The target is a Sel1 repeat family protein from a Rhodospirillaceae bacterium.

Target sequence: MRLYNQLRFTLIAGLIFTNPAQADYADGARAYDGGDYATAFTEWHRLAKEGDPAAQVSIASLYRGGIGRRVDLVQAAYWYSRAAEQGDAVAQMNLGEMYQHGWGVKRDNIEAFVWYDRAARRGKDWAAGQRDRLAKMMTGTALAAARKRLRKNP

Starting minibinder: MSEELEEDERGGASLSKESMRKFRRALRKLEAKRAELEEELEEAEDEEREEIEEEIEKVQKLLRKLFKLYLRVKRKGKGAPTFEEFINAV

Structure prediction before any mutation:
């Protein structure tokens, strides 16, 4: 453990040098894997407020699943939106799904298409499939609006 | 033509639309129930609070199960009969 940390976190006067945001995220993940969801939430919530997109996705997942707290889809959509705006493809895929079904947000196929397409462009094949299915059910006007938004802000 | 191939062509997409409608209805029903119980809790006397909190926890367990089963089907392709049975019972 100490040798592992020294190799990973180059030293200052023999001390472990770490990227605080990276280390703090891992603490939340370890707590989560151990079933300590209260600690996982505390660690990730602090990082999410600081703008860490991975922590924002993790917090959103806790809210959506009711893990260590009540199911709260409004909070889940909020945190997925924060991460999605930063380009996190997992968040974009999940936010698209939330708009498609009205989970914590008003149901909106244009928003769903837009977020699925952004996630698809970042390699989320499942999102590409959902985008294509959604396009078949959208009006030509709605689809055109969605595509116009993607041309202006990909 | 195998039964698996024929079912995939005819059943999967069609059942998905109806199942998603039932899922959305179940979600709305559970959220409405939770909101009602939370209002009751705000007005409750001390003697009533524990019982109301127990009912809220039952609804929370159903909400967690609803999403667990949904995601298992949508992302892993497993448990469709269990998911269908659950959303019909809610």
């Amino acid at each position: 453990m100490r040798l592992y940390n020294q190799l990973r976190f180059t030293l200052i006067a023999g001390l472990i040098f770490t990227n605080p945001a990276q280390a703090d995220y891992a603490d939340g993940a370890r707590a989560y894997d151990g079933g300590d969801y209260a600690t996982a939430f505390t660690e990730w919530h602090r990082l999410a407020k600081e703008g860490d997109p991975a922590a924002q996705v993790s917090i959103a997942s806790l809210y959506r699943g009711g893990i260590g707290r009540r199911v709260d889809l409004v909070q889940a959509a909020y945190w997925y939106s924060r991460a999605a705006e930063q380009g996190d493809a997992v968040a974009q895929m999940n936010l698209g799904e939330m708009y498609q079904h009205g989970w914590g947000v008003k149901r909106d196929n244009i928003e769903a298409f837009v977020w699925y397409d952004r996630a698809a462009r970042r390699g989320k094949d499942w999102a590409a499939g959902q985008r294509d299915r959604l396009a078949k059910m959208m009006t030509g006007t709605a689809l055109a609006a969605a595509r116009k938004r993607l041309r202006k802000n990909p | 033509m195998s039964e698996e191939l024929e079912e995939d062509e005819r059943g999967g997409a069609s059942l998905s639309k109806e199942s998603m409608r039932k899922f959305r209805r179940a979600l709305r029903k559970l959220e409405a129930k939770r909101a009602e119980l939370e209002e009751e809790l705000e007005e409750a006397e001390d003697e009533e609070r524990e019982e109301i909190e127990e009912e809220i926890e039952k609804v929370q367990k159903l909400l967690r199960k609803l999403f667990k089963l949904y995601l298992r089907v949508k992302r892993k392709g497993k448990g469709a009969p269990t998911f269908e049975e659950f959303i019909n019972a809610v």

Every structure and outcome here is a computed prediction, and none has been checked by experiment.

The first design carries F67Y. Basically, this pushes predicted binding downward. In the starting binder, Phe67 on the second helix lies against the target's Arg64, Leu73 and Trp103. Tyrosine adds only a hydroxyl, yet the variant cannot be placed on the target with confidence. A polar tip may be hard to accommodate beside those largely nonpolar surfaces. The starting binder remains the incumbent, the best design so far.

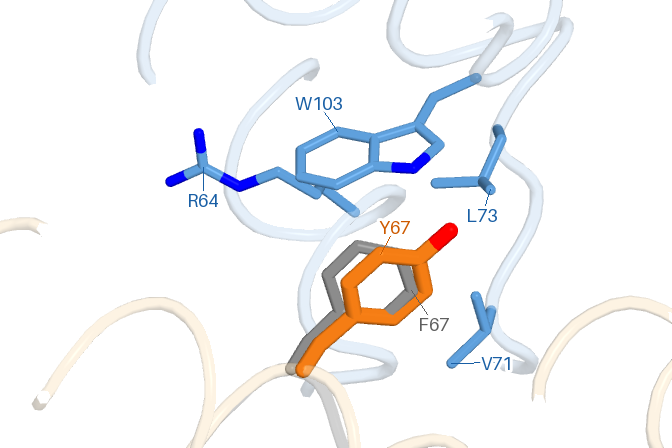
F67Y laid onto the earlier pose near target Arg64, Val71, Leu73 and Trp103, with the old side chain gray, the new one orange and target residues blue. Throughout, dashed lines are the polar contacts of just the one model drawn; the description keeps to bonds found in a majority of the models.

The R34Q variant is compared with the incumbent, and its predicted binding is judged far better. Arg34, on the binder's first helix, hydrogen-bonds to the backbone of target Val71, but it also presses against target Arg70, putting two positive charges together. Gln34 makes no lasting contact, and the binder shifts. Its Glu38 gives up a salt bridge to Arg70, while its Glu4, Asp8 and Glu9 reach target Tyr32, Arg64 and Val90, respectively. Relief of the repulsion is probably worth more than the lost bonds. This becomes the incumbent.

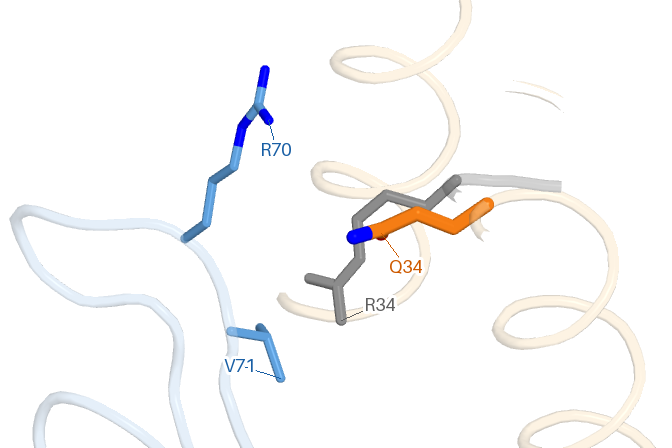
R34Q beside target Arg70 and Val71.

With G12S, the predicted affinity seems about the same as the incumbent's. Position 12, in a binder loop, only grazes target Trp126 as either glycine or serine. The contacts just gained by binder Glu4, Asp8 and Glu9 disappear at no apparent cost, which suggests they contribute little. The change is not kept.

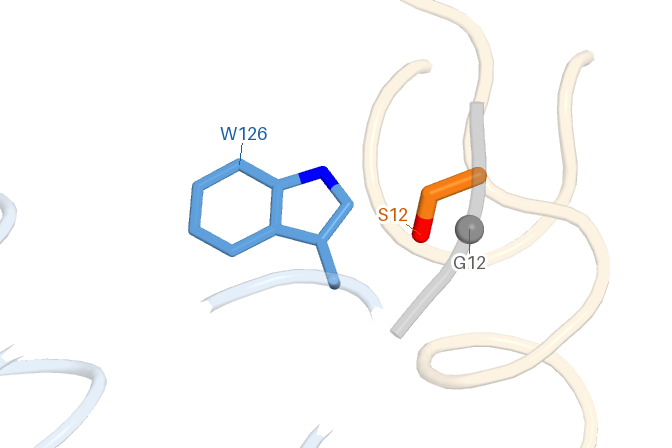
G12S near target Trp126.

When F67M is introduced into the incumbent, modelled binding declines sharply. Methionine still touches target Arg64 but loses Leu73 and Trp103. The pose shifts, and binder Asp8, Glu9 and Ser14 lose their contacts too. Being hydrophobic is evidently not enough here: a thin, flexible chain probably cannot span the three residues as a flat ring does.

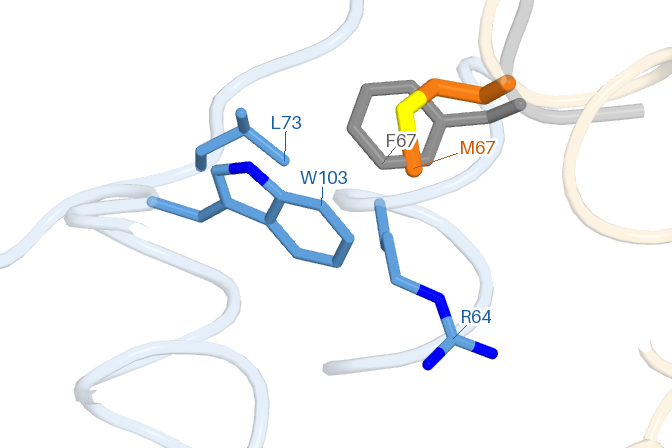
F67M with target Arg64, Leu73 and Trp103.

Against the target, G11V+R64T makes for a much worse predicted binder. Loop position 11 merely brushes target Trp126 before and after. On the second helix, the binder's Arg64 rests on target Gly66, whereas Thr64 hydrogen-bonds to the backbone of Gly65. Binder Lys74 also loses its hydrogen bond to target Asn94. Valine restricts a loop more than glycine does, and threonine is a poorer helix former than arginine, so either change could be responsible.

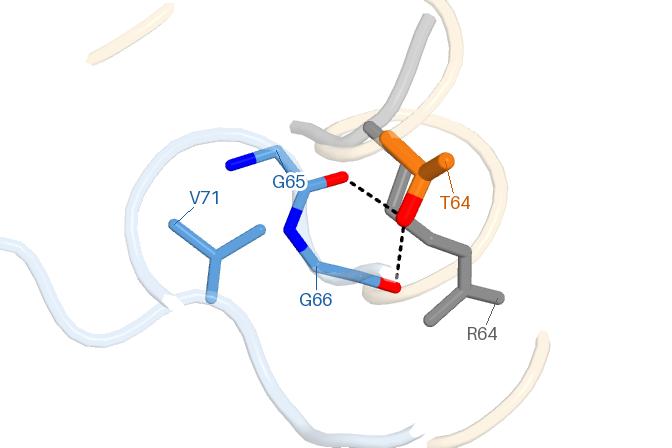
R64T with target Gly65, Gly66 and Val71.

Y70R pushes predicted binding steeply downward. The binder's Tyr70, on the second helix, does two jobs: it packs against target Glu97 and Trp103, and it hydrogen-bonds to Glu97. Arginine could in principle pair with that glutamate, but the variant finds no reliable pose. My reading is that a complementary charge cannot replace a rigid ring that both fills the space and positions a hydroxyl.

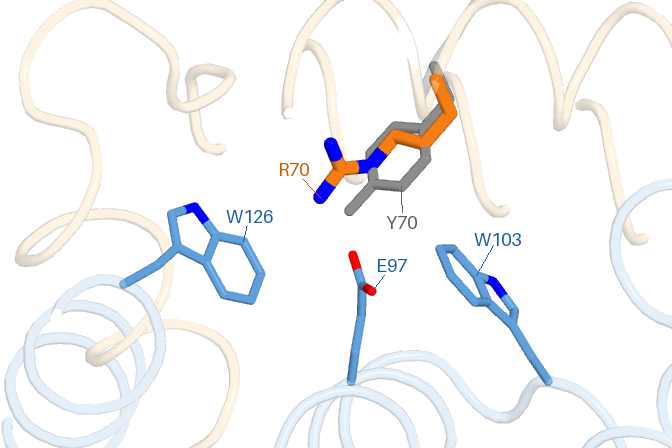
Y70R laid onto the earlier pose, with target Glu97, Trp103 and Trp126.

Set against the incumbent, the Q60A variant is predicted to bind far worse. Gln60, also on the second helix, lies along target Arg70 and hydrogen-bonds to the backbone of Val71. Alanine has neither the reach nor the amide for this, and the placement of the whole binder becomes uncertain. Glutamine probably suits the spot because it can bond to the target's loop without bringing a positive charge near Arg70.

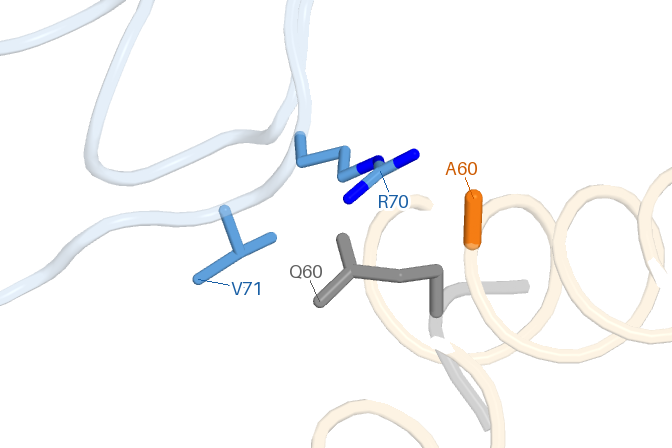
Q60A beside target Arg70 and Val71.

The computed affinity of the F23W variant comes out lower than the incumbent's. Both rings pack on target Trp103 from the binder's first helix. Elsewhere there is a trade: binder Glu38, Lys74 and Arg75 make new polar contacts with target Arg70, Trp126 and Asn94, while binder Asp8, Glu9 and Ser14 let go. The larger indole may disturb the fit, though the contacts give no clear cause.

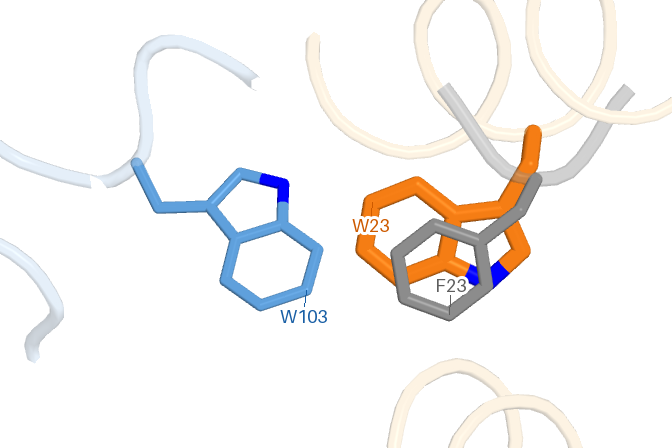
F23W against target Trp103.

When K74R is introduced, predicted binding improves. Lys74, on the binder's second helix, already forms a salt bridge with target Glu97, hydrogen-bonds to Asn94 and packs on Trp126, despite the like charge of target Arg64 nearby. Arginine keeps all of this and also packs against Glu97. Its broad, flat guanidinium plausibly fills this site better than lysine's small tip. Binder Ser2, Asp8 and Glu9 lose contacts, again suggesting that the N-terminal end matters little. K74R joins R34Q in the incumbent.

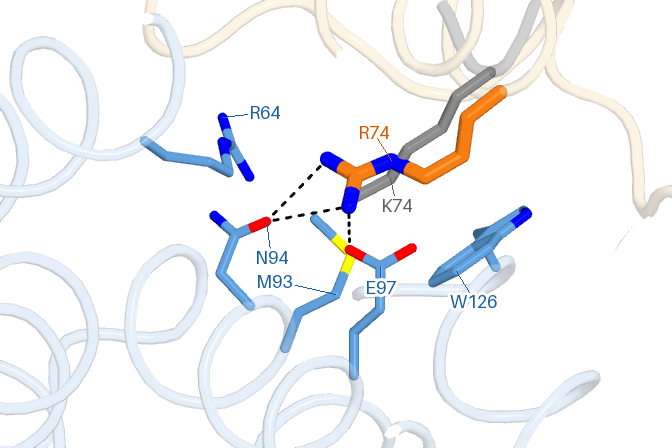
K74R among target Arg64, Met93, Asn94, Glu97 and Trp126.

M1F+F67Q makes for a far weaker binder in the prediction. The binder's first residue has no stable contact as methionine or phenylalanine. Gln67 packs on target Arg64 and hydrogen-bonds to it, but abandons Leu73 and Trp103. Binder Met20 gains contact with Trp103 and binder Arg75 moves clear of target Arg64, without rescuing the design. The changes are not separated, but the earlier results at position 67 make the missing ring the likelier cause.

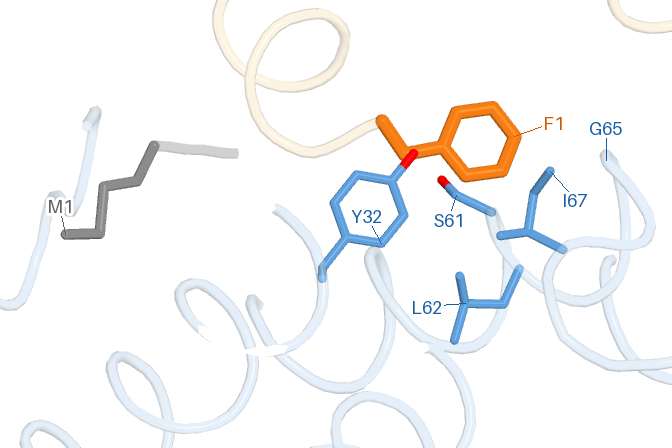
M1F, with the old binder laid onto the new pose, near target Tyr32, Ser61, Leu62, Gly65 and Ile67.

Basically, E38Q sends predicted binding a long way down. Glu38, on the binder's first helix, makes only glancing contact with target Arg70 in the incumbent, yet the glutamine variant has no trustworthy pose. So slight a contact does not explain so large an effect. Since the change removes a negative charge while keeping the shape, longer-range attraction to Arg70 is a reasonable guess.

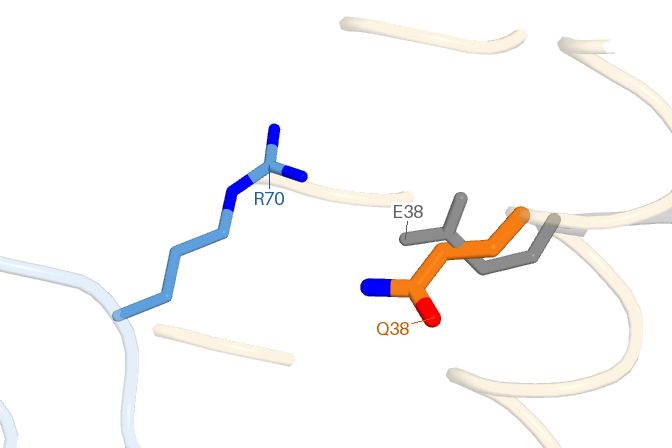
E38Q laid onto the earlier pose, near target Arg70.

The S14V+F83L variant is weighed against the incumbent, and its modelled binding is judged better. In the binder's loop, Ser14 skims target Gln130 and Arg133, while Val14 skims Trp126 instead. Position 83, on the third helix, has no persistent target contact with either side chain. Binder Arg75 is no longer close to target Arg64, which may ease some repulsion. The effect could be indirect, through the loop's shape or the binder's own packing, and neither change can be credited alone. Both pass into the new incumbent.

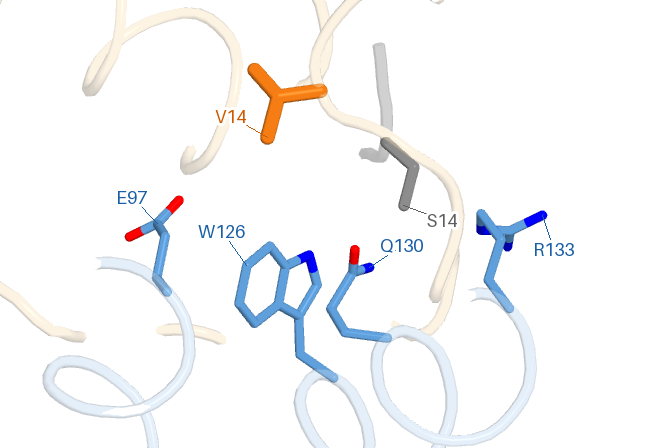
S14V with target Glu97, Trp126, Gln130 and Arg133.

Seemingly, the R10Y variant has lower predicted affinity than this incumbent. Arg10, in the binder's loop, makes no regular contact, whereas Tyr10 settles on target Asp125, Ala128 and Gly129. Binder Val14 also reaches target Arg133, but binder Glu9 comes close to target Asp132. That pairing of negative charges, or strain in the loop, may outweigh the added packing. The incumbent stays.

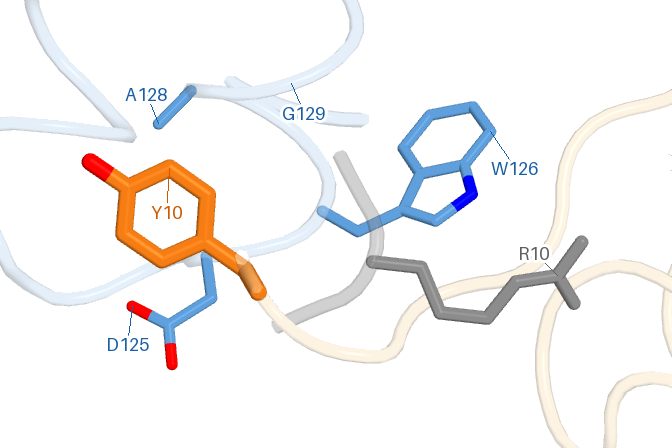
R10Y, with the old binder laid onto the new pose, near target Asp125, Trp126, Ala128 and Gly129.

When L27M goes into the incumbent, computed binding declines. Leu27, on the binder's first helix, packs on target Leu73 and Trp103, the same pair that Phe67 covers. Methionine hardly reaches Leu73 and loses Trp103. Binder Glu7 picks up contacts with target Arg64, Val90 and Asn94, including a salt bridge, but these apparently do not make up for the fit of the branched leucine.

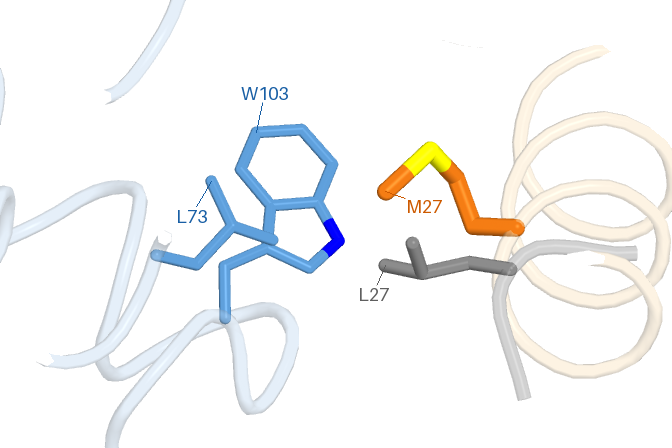
L27M beside target Leu73 and Trp103.

Against the target, R10Y+F67M makes for a worse predicted binder. The pose shifts, and the binder's Tyr10 now lies on target Met93 and Trp126. Met67 again holds only target Arg64, and binder Glu53 loses its salt bridge to target Arg70. Each change was unfavorable alone, F67M in an earlier background, and the tyrosine's new packing does not appear to repay the loss at Leu73 and Trp103.

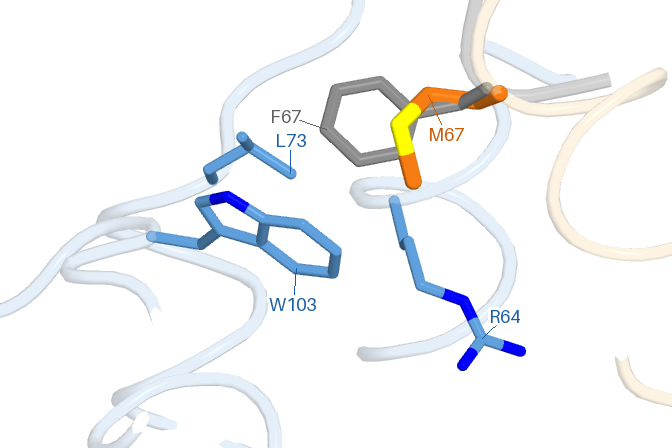
F67M in the double variant, with target Arg64, Leu73 and Trp103.

The reversion R74K pushes predicted binding downward. Lysine retains the salt bridge to target Glu97 and packs on Glu97 and Trp126, but here it lacks arginine's hydrogen bond to Asn94. Lysine did make that bond in an earlier incumbent, so the bond alone cannot explain the preference. Across both comparisons, arginine's advantage is probably that it engages these neighbors together more readily. Arg74 stays.

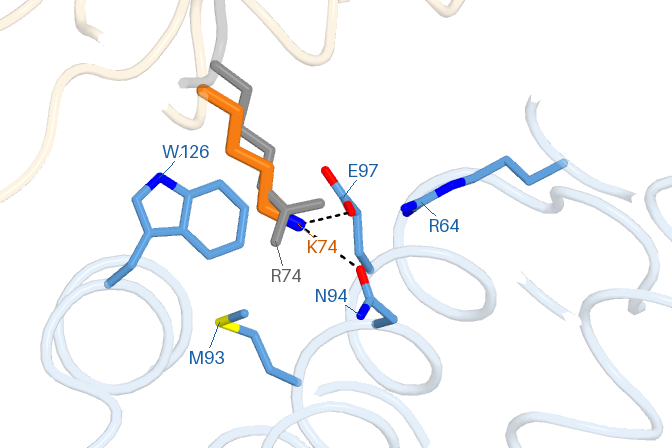
R74K among target Arg64, Met93, Asn94, Glu97 and Trp126.

F67Y is tried on the present incumbent, and its predicted binding is judged far worse. This time there is a pose to inspect: Tyr67 touches target Arg64 but has lost Leu73 and Trp103. Binder Glu7 and Val14 gain packing on target Val90 and Arg133, while the salt bridge from binder Glu53 to target Arg70 breaks. Tyrosine, methionine and glutamine thus all lose the same two partners, suggesting a site that needs both phenylalanine's shape and its nonpolar edge.

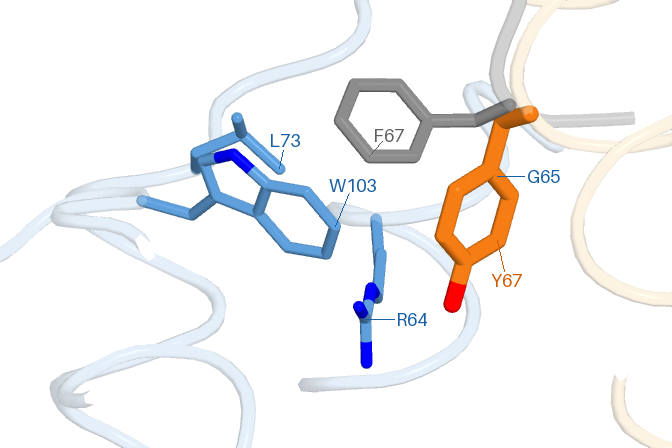
F67Y with target Arg64, Gly65, Leu73 and Trp103.

The best design overall is S14V+R34Q+K74R+F83L. It is predicted to bind far better than the starting binder, and its interface is modelled with confidence.

Final sequence: MSEELEEDERGGAVLSKESMRKFRRALRKLEAKQAELEEELEEAEDEEREEIEEEIEKVQKLLRKLFKLYLRVRRKGKGAPTLEEFINAV

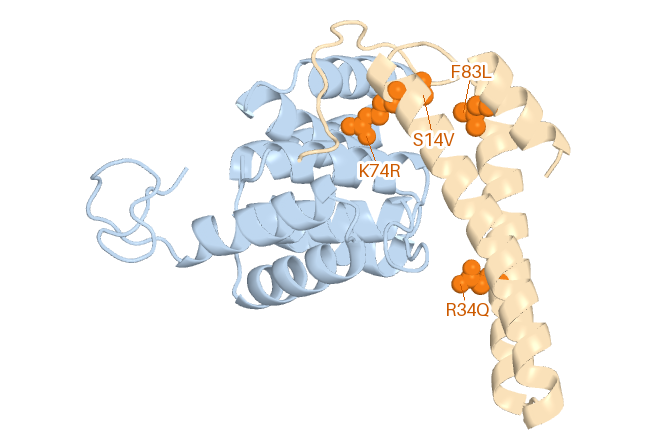
The final complex, with the target pale blue, the binder pale orange and the side chains that differ from the start as orange spheres.

The predictions favor a close nonpolar fit around the target's Leu73 and Trp103. The binder supplies it with Phe67, Leu27 and Phe23, and the larger, more flexible or more polar replacements tried there all fare worse. Next to this patch, target Glu97 is best served by binder Tyr70, with its ring and hydroxyl, and by Arg74, which also reaches target Asn94 and Trp126.

Around target Arg70 and Val71, the predictions favor neutral or acidic binder residues: Gln60 for the backbone hydrogen bond, Glu53 for the salt bridge, Glu38 kept charged, and glutamine rather than arginine at position 34. Val14 and Leu83 are supported only as a pair. The things to avoid are like charges brought together, especially at target Arg70, and giving up central packing for extra contacts from the binder's N-terminal end and loop, which come and go with little sign of benefit.